# Mutating a minibinder against an odorant binding protein

The target was an odorant binding protein from Panheteroptera.

Target sequence: MPGQRVIYKGFAVIADSLDMDLQWRCLLLLGLTIYLLVPYTEAYMTQAQMKQAMKTVRNVCLPKSGVSKDALAKMLTGEFDAEDRKLKCYLGCVLGMMQAVKNNKVSLNMIRNQVTKMLAPDVSKKIMAAFESCEGSTGEDNCDLAFNFAKCVYDADPENFFVP

Starting binder: MFKILFNFDGVKTADAYYAALDAVDDDDSFDGLSIEELERELERVINSGEGGFAANVLRAILEKKRAAQ

Here is the predicted structure of the unmutated complex.
């Protein structure tokens, strides 16, 4: 069955051809191209996959937190409302799904592992610089920690800051 | 950084970014797959050791799809 829409590359079924030697060559070439393409897709998510992953995170974390979309839009412009507990717990949900914050700690090793597997090296290096500079962030719980970490990351690189 | 991460062409403001994200079709890449296909992909991601973010996304999609049965 042709199932070609996954986060990682699927595989195709070779249809019959007019020539048996051509069928062998097509199977080998298709297998080789799929095999060679797999490292690219395994190392880095496609833009479509990344967009859908972020939409999925948003669909999970919006109802769990109850945060307003206005609060999120303001945060992207630099307005971090420290009195908005729903915003803080939205960030906790998002960063928890990305394994960036767990058990009231920033996990830089987990962030690095995710970032280097999802993003090209030049993008990874830029993003990791901000995350590394904010490793020392603290909070009373995961929500407070996530808010403080996100604010620190925004301050380090405001032009490129984003949350789903 | 986020522009590089998501490649939302022409996105310059928070409002434009969230409009673009909200326009991503929930039914596009993942809803075209059966539950069995998604379970196989989740197993592959877990077994490859590629990390929990991709697995968490796939689990969320599976949960939604199973609930719709």
């Amino acid at each position: 069955m042709p199932g070609q829409r996954v986060i990682y590359k699927g595989f195709a079924v070779i249809a019959d051809s007019l020539d048996m030697d051509l069928q062998w060559r097509c199977l080998l070439l298709l297998g080789l191209t799929i095999y060679l393409l797999v490292p690219y897709t395994e190392a880095y998510m496609t833009q479509a996959q990344m967009k859908q992953a972020m939409k999925t995170v948003r669909n999970v974390c919006l109802p769990k937190s109850g945060v307003s979309k206005d609060a999120l839009a303001k945060m992207l412009t630099g307005e971090f409302d420290a009195e908005d507990r729903k915003l803080k717990c939205y960030l906790g949900c998002v960063l928890g799904m990305m394994q960036a914050v767990k058990n009231n700690k920033v996990s830089l090793n987990m962030i690095r592992n995710q970032v280097t597997k999802m993003l090209a090296p030049d993008v990874s290096k830029k993003i990791m610089a901000a995350f590394e500079s904010c490793e020392g962030s603290t909070g009373e719980d995961n929500c407070d920690l996530a808010f403080n970490f996100a604010k620190c990351v925004y301050d380090a690189d405001p032009e490129n800051f984003f949350v789903p | 950084m986020f522009k590089i991460l998501f490649n939302f062409d022409g996105v310059k403001t928070a409002d434009a970014y969230y409009a673009a994200l909200d326009a991503v079709d929930d039914d596009d890449s993942f809803d075209g797959l059966s539950i069995e296909e998604l379970e196989r992909e989740l197993e592959r991601v877990i077994n490859s050791g590629e990390g929990g973010f991709a697995a968490n996304v796939l689990r969320a999609i599976l949960e939604k799809k199973r609930a719709a049965q």

Every structure and outcome here came from computational prediction, with no assay behind it.

## Step 1: Y17F + Y18V + F30L

With Y17F + Y18V + F30L, the design scored far below the starting binder and was dropped. In helix 2, the binder's Tyr17 had rested on the target's Leu76 and Phe162, while Tyr18 lay against Arg58, Leu72, Ala73 and Leu76 and hydrogen-bonded to the Val163 backbone. Phe30, in helix 3, had only grazed the target. The mutant could not be placed reliably, so losing the large Tyr18 ring is only a plausible cause.

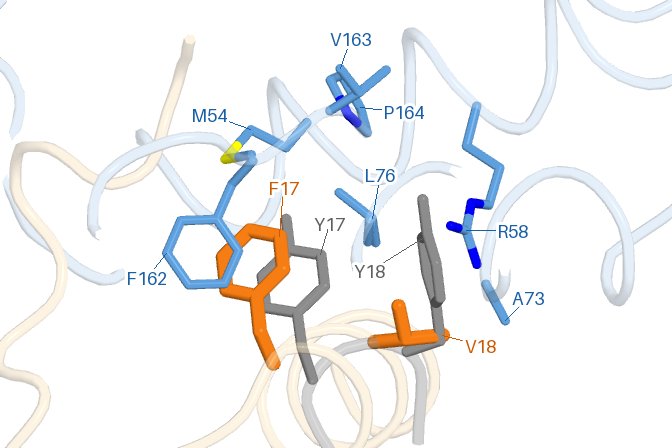
Y18V and Y17F near the target's Arg58, Leu76, Phe162 and Val163, with old side chains gray, new ones orange and target residues blue. Each close-up shows one of several predicted models, with close polar atoms joined by dashes; the description keeps to bonds found in a majority of the models.

## Step 2: D26E + S29A + F30W

D26E + S29A + F30W, all in helix 3, was predicted to bind better and became the parent sequence. Glu26 kept the salt bridge to the target's Lys55, trading a hydrogen bond to Asn59 for packing on Gln52 and Lys55. Positions 29 and 30 had hardly reached the target. Now Ala29 met its Ala48, Gln49 and Gln52, and Trp30 covered Met45, Gln49, Gln52 and Ala53. The broader contact probably helped, though no single mutation can take the credit.

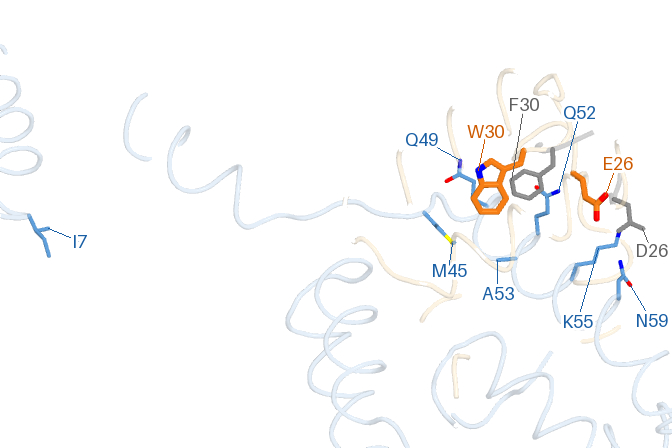
F30W and D26E beside the target's Met45, Gln49, Gln52 and Lys55.

## Step 3: Y17A + D28I

Y17A + D28I was predicted to bind more weakly and was set aside. Ala17 still touched the target's Phe162, and Ile28, in helix 3, made firmer contact with its Ala48. Alanine fills much less space than tyrosine, which may have outweighed that gain.

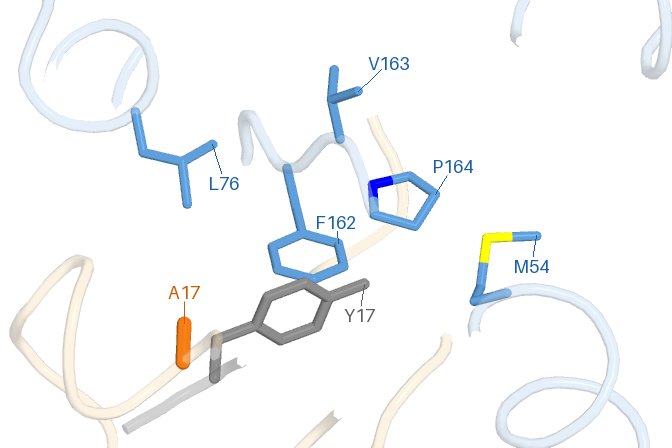
Y17A near the target's Met54, Leu76 and Phe162.

## Step 4: F8Q + V57E + I61V

The parent sequence scored above F8Q + V57E + I61V and stayed. Loop residue Gln8 lost phenylalanine's contact with the target's Lys51. In helix 5, Glu57 gained a hydrogen bond to the target's Thr56, but the shorter Val61 let go of Gln52. The binder also shifted, so the new polar bond may have been poor compensation for lost packing.

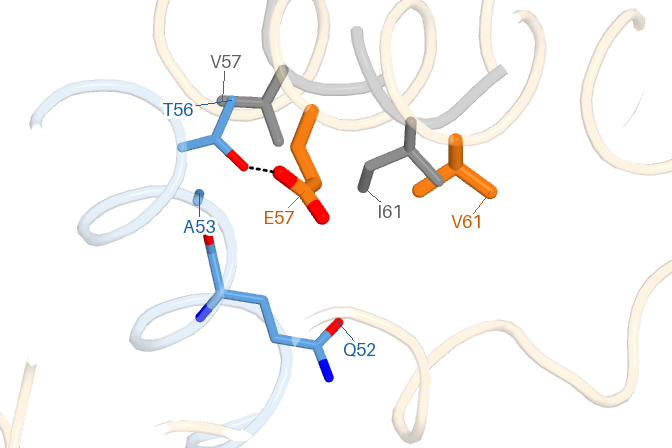
V57E and I61V by the target's Gln52, Ala53 and Thr56, with the old binder laid onto the new pose.

## Step 5: D31G

D31G alone was predicted to bind more tightly and was carried forward. The binder's Asp31, in the loop after helix 3, had hydrogen-bonded to the target's Gln52, and glycine did so through its backbone. The contacts do not explain the gain, although added flexibility or one less charge might.

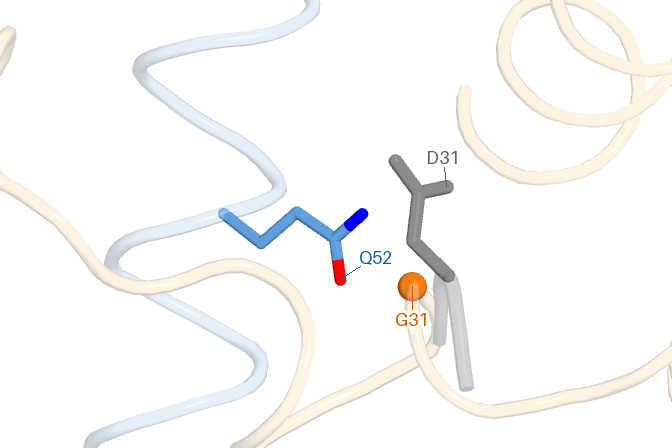
D31G next to the target's Gln52.

## Step 6: L21I

L21I left predicted binding about the same, and the parent sequence was retained. This helix 2 position still packed against the target's Met54 and Lys55, exchanging Arg58 and Pro164 for Phe162. Either branched hydrocarbon seemed to suit the spot.

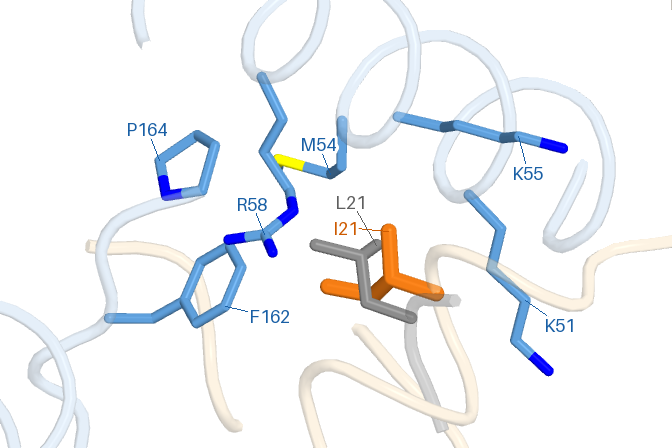
L21I among the target's Met54, Lys55, Arg58 and Phe162.

## Step 7: G31H + V57L

G31H + V57L was rejected, scoring far below the parent sequence. The loop's hydrogen bond moved from the target's Gln52 to Thr56, while Leu57 kept valine's partners, Ala53 and Thr56. Nearby, the binder's Glu26 lost its salt bridge and Ala29 lost some packing. Extra bulk may have dislodged helix 3.

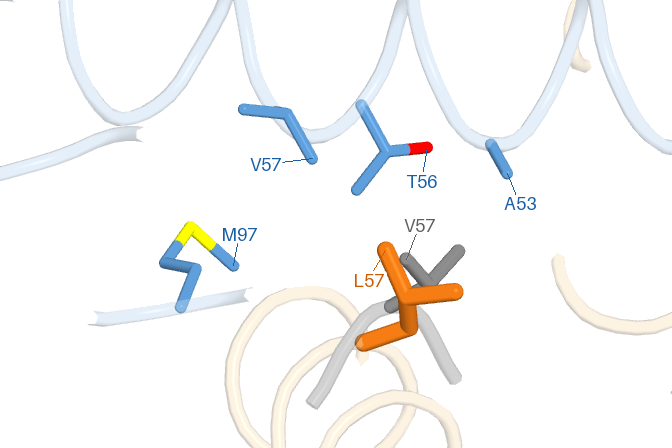
V57L facing the target's Ala53 and Thr56.

## Step 8: F6Y + F53N

Predicted binding was worse with F6Y + F53N, which was discarded. In helix 1, Tyr6 kept the target's Met50 and Met54 but lost Lys51 and Phe162. In helix 5, Phe53 had nestled among the target's Met45, Ala53, Met54, Val57, Met98 and Met118, whereas Asn53 reached only Met98 and Gln114. A small amide is probably a poor filling for such a greasy pocket, though both sites lost packing.

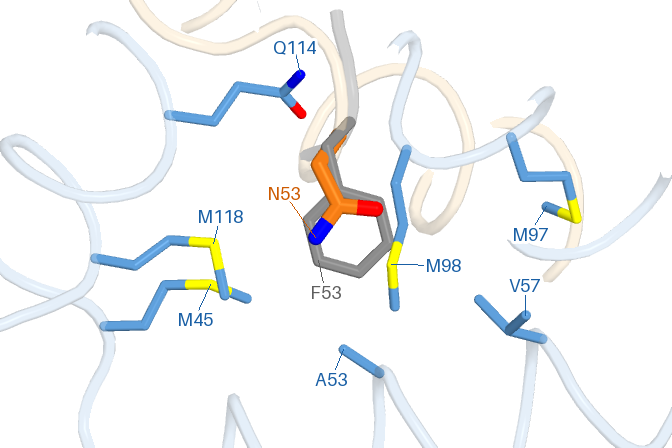
F53N amid the target's Met45, Met98, Gln114 and Met118.

## Step 9: I4K + L21I

I4K + L21I scored above the parent sequence and replaced it. Ile21 lay against the target's Met54, Lys55 and Arg58, while position 4, in helix 1, had no steady contact before or after. Since L21I alone had been neutral, the gain points to I4K or the pairing. Lysine may suit an exposed position better, but the contacts offer no direct explanation.

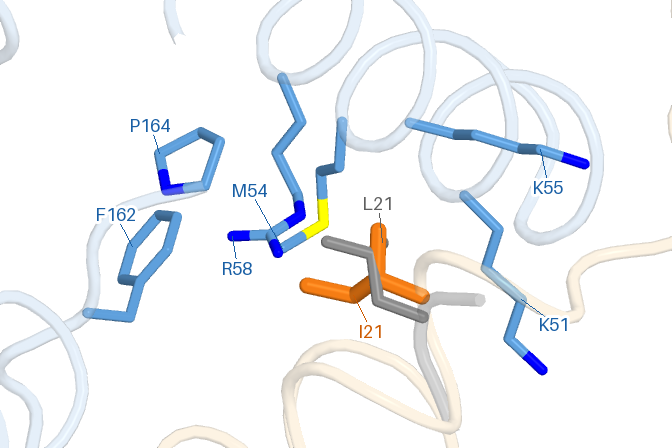
L21I beside the target's Met54, Lys55 and Arg58.

## Step 10: D22N + E50D + N56S

D22N + E50D + N56S was predicted to bind worse and was not kept. Asn22, in helix 2, gave up the salt bridge to the target's Arg58 and the backbone hydrogen bond to Lys55. Ser56, in helix 5, touched the target's Met97 but no longer hydrogen-bonded to it. Loop residue Asp50 left the target's Ala43 for a salt bridge with Lys117, apparently too little to offset the losses.

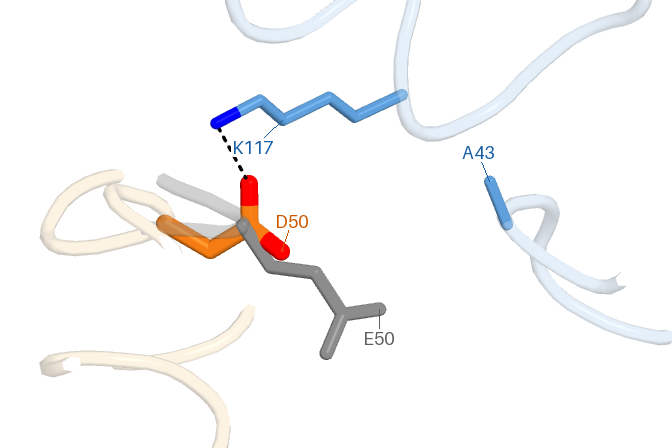
E50D near the target's Ala43 and Lys117.

## Step 11: L5F + Y18W + I61F

Next, L5F + Y18W + I61F was predicted to bind far more weakly and was dropped. Phe5, in helix 1, swapped the target's Phe162 for Leu119, and Phe61 only brushed Gln52 and Thr56. Trp18 reached the target's Leu62 and Lys69 but lost Ala73, Leu76, Pro164 and the hydrogen bond to Val163. The larger side chains seemed to fit less well, though they were not tested separately.

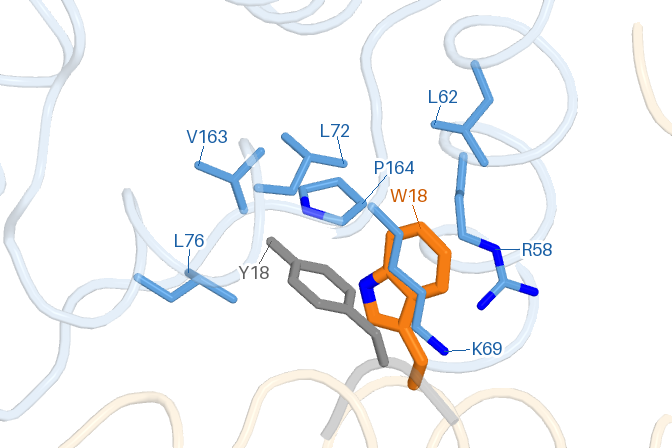
Y18W among the target's Arg58, Leu62, Lys69, Leu72 and Val163.

## Step 12: F6I + V57Q

F6I + V57Q scored below the parent sequence and went no further. Ile6 kept the target's Met50 and Phe162 but exchanged Met54 for Val123. Gln57 retained its packing and added a hydrogen bond to the target's Thr56. As in step 4, that bond came without an overall gain, and here the loss of a flat ring at position 6 may have mattered more.

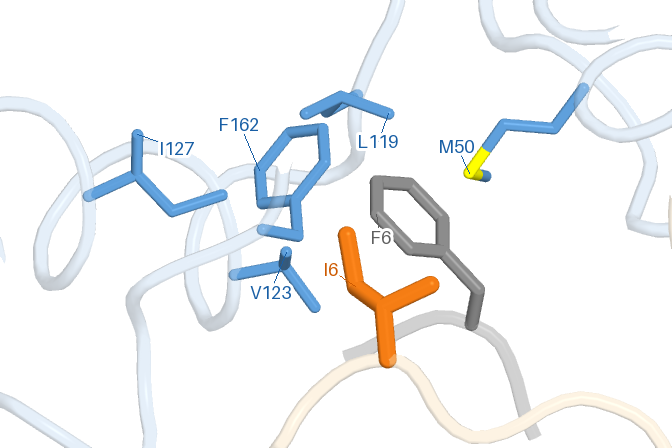
F6I near the target's Met50, Val123 and Phe162, with the old binder laid onto the new pose.

## Step 13: V24P

V24P by itself was predicted to bind far worse and was rejected. In the loop between helices 2 and 3, proline kept the backbone hydrogen bond to the target's Lys55 but lost valine's packing on Lys51. The binder's Ile21, Asp22 and Glu26 lost contacts too, suggesting that the rigid ring distorted the loop and disturbed both neighboring helices.

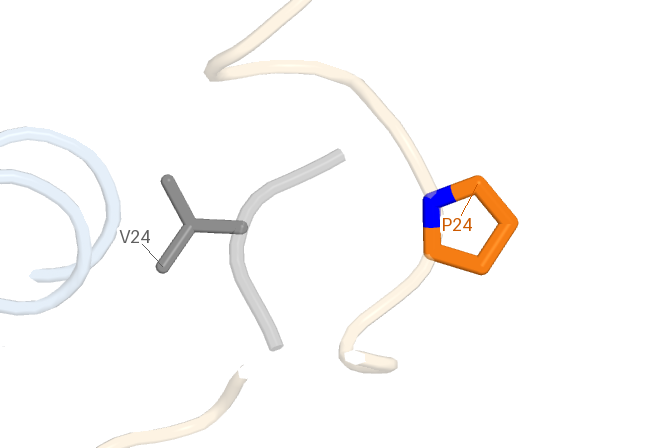
V24P with the old binder laid onto the new pose, and no target residue close enough to draw.

## Step 14: Y17H + E26Q + G31D

The parent sequence held against Y17H + E26Q + G31D, which scored far below it. His17 kept the target's Leu76 and gained Phe162, but lost Met54 and a hydrogen bond to Val163. Uncharged Gln26 lost the Lys55 salt bridge and all steady contact with the target. Asp31 hydrogen-bonded to the target's Gln52, yet undid the favorable change of step 5. All three could have contributed.

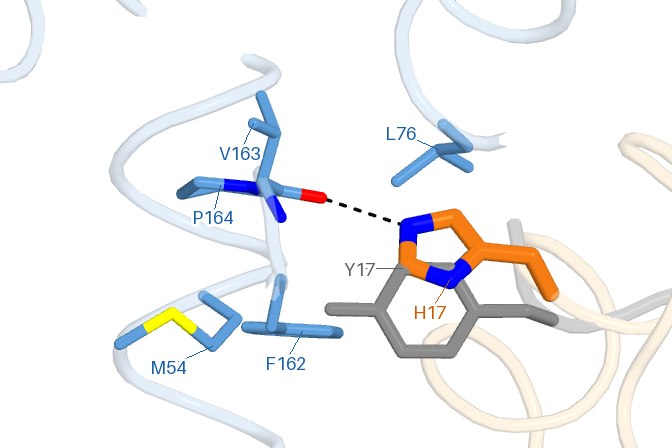
Y17H beside the target's Met54, Leu76, Phe162 and Val163.

## Step 15: A29P + N56D

A29P + N56D was predicted to bind more weakly and was left behind. Pro29 touched the same target residues as alanine, although proline can strain a helix. Asp56 hydrogen-bonded to the target's Gln99 instead of the Met97 backbone. Unlike asparagine, aspartate cannot normally donate a hydrogen bond to a carbonyl, which may explain the switch.

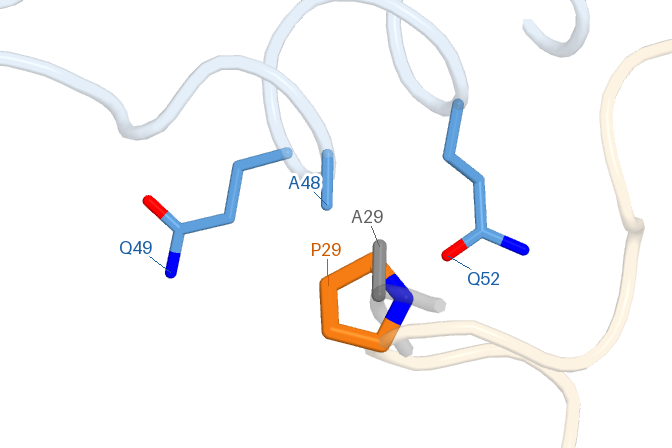
A29P against the target's Ala48, Gln49 and Gln52.

## Step 16: F6Y + F53R + A60E

With F6Y + F53R + A60E, predicted binding was far worse, and the design was discarded. Phe6 and Phe53 had both occupied methionine-rich sites on the target, while Ala60, in helix 5, had only skimmed its Thr56 and Val60. No dependable pose emerged. Putting charged arginine into a hydrophobic pocket is a likely culprit, but it was not isolated.

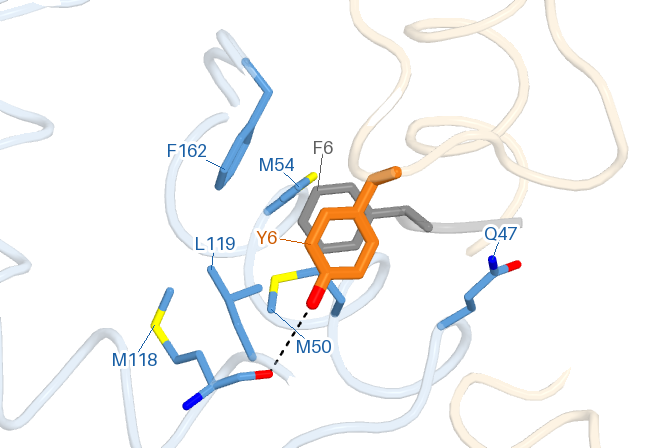
F6Y near the target's Met50, Met54 and Phe162.

## Step 17: E26S + A29K

E26S + A29K scored below the parent sequence, which remained in place. Ser26 made a backbone hydrogen bond to the target's Gln52 but lost the Lys55 salt bridge. Lys29 kept the target's Ala48 and Gln49 while losing Gln52. Removing an acid and adding a base probably suited this lysine-bearing target helix poorly.

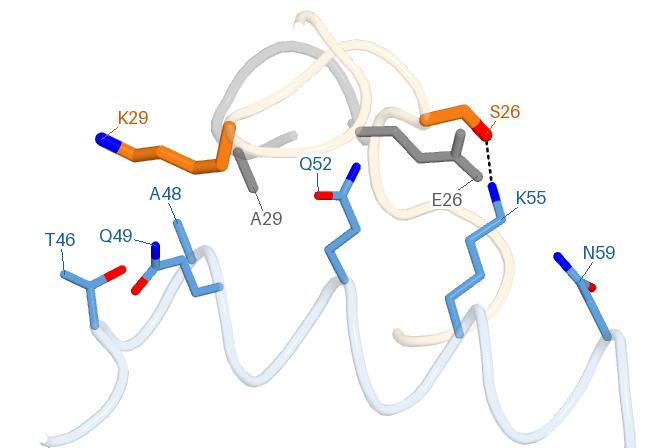
A29K and E26S along the target's Ala48, Gln49, Gln52 and Lys55.

## Step 18: F8H + E50L

Predicted binding was essentially unchanged with F8H + E50L, so the parent sequence stayed. His8 lost contact with the target's Lys51, while Leu50 moved from its Ala43 to Tyr44 and Lys117. Either these loop positions were tolerant or their effects canceled.

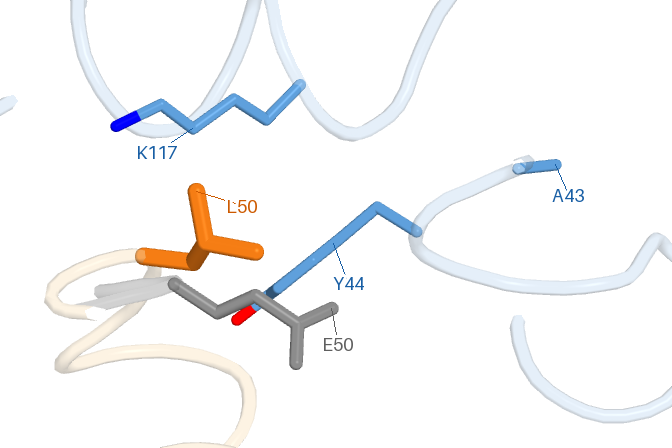
E50L near the target's Ala43, Tyr44 and Lys117.

## Step 19: D22W

The single mutation D22W was predicted to bind worse and was not adopted. Tryptophan lay against the target's Lys55 and Arg58 but forfeited the salt bridge and backbone hydrogen bond, and the binder's Tyr17 and Tyr18 rearranged their contacts. Together with step 10, this suggested that the acid mattered more than added surface.

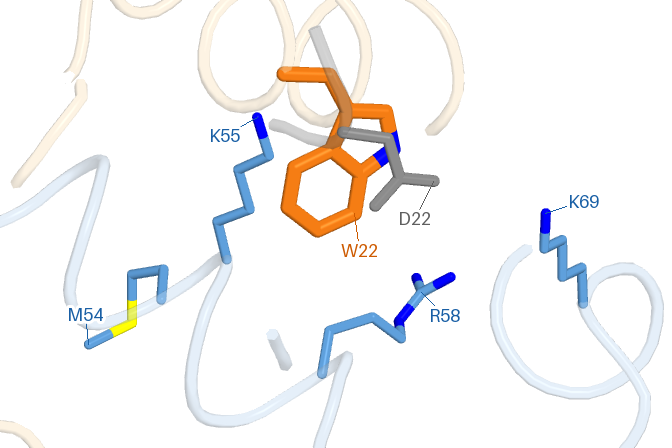
D22W beside the target's Lys55 and Arg58.

## What this target wants from a binder

The best design came from step 9 and carried I4K + L21I + D26E + S29A + F30W + D31G. It was predicted to bind far better than the starting binder, with a confidently modelled interface.

Final binder: MFKKLFNFDGVKTADAYYAAIDAVDEDDAWGGLSIEELERELERVINSGEGGFAANVLRAILEKKRAAQ

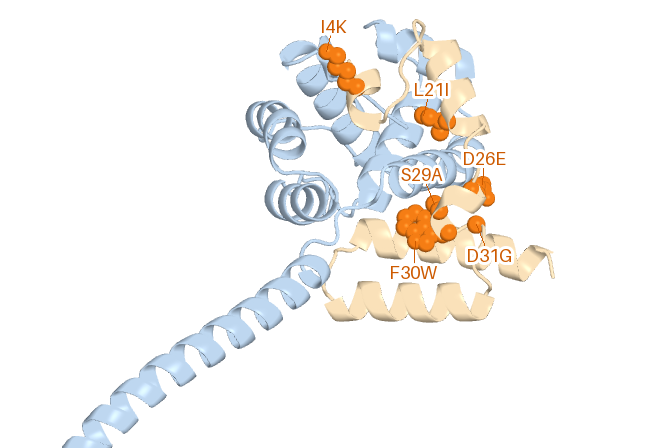
The whole final complex, with the target pale blue, the binder pale orange and side chains that differ from the start as orange spheres.

The predictions favored aromatic anchors on the target's hydrophobic patches: the binder's Phe6 against Met50, Met54 and Phe162, Phe53 among the methionines, and Tyr17 and Tyr18 by Leu76, hydrogen-bonded to the Val163 backbone. These were only ever replaced alongside other mutations, so their individual importance remains an inference.

Along the target helix running from Gln47 to Val60, the predictions favored acids at binder positions 22 and 26, facing Arg58 and Lys55. They also favored leucine or isoleucine at 21, a small Ala29 beside a broad Trp30, and glycine at 31. Elsewhere, the best design kept Asn56 as a hydrogen-bond donor and Val57 as a compact packing residue, and carried lysine at the noncontacting position 4.

The predictions argued against proline at binder position 24, against removing either acid, and against shrinking, enlarging or adding polarity to the anchors. A new hydrogen bond or salt bridge was no guarantee of progress when established contacts were lost along the way.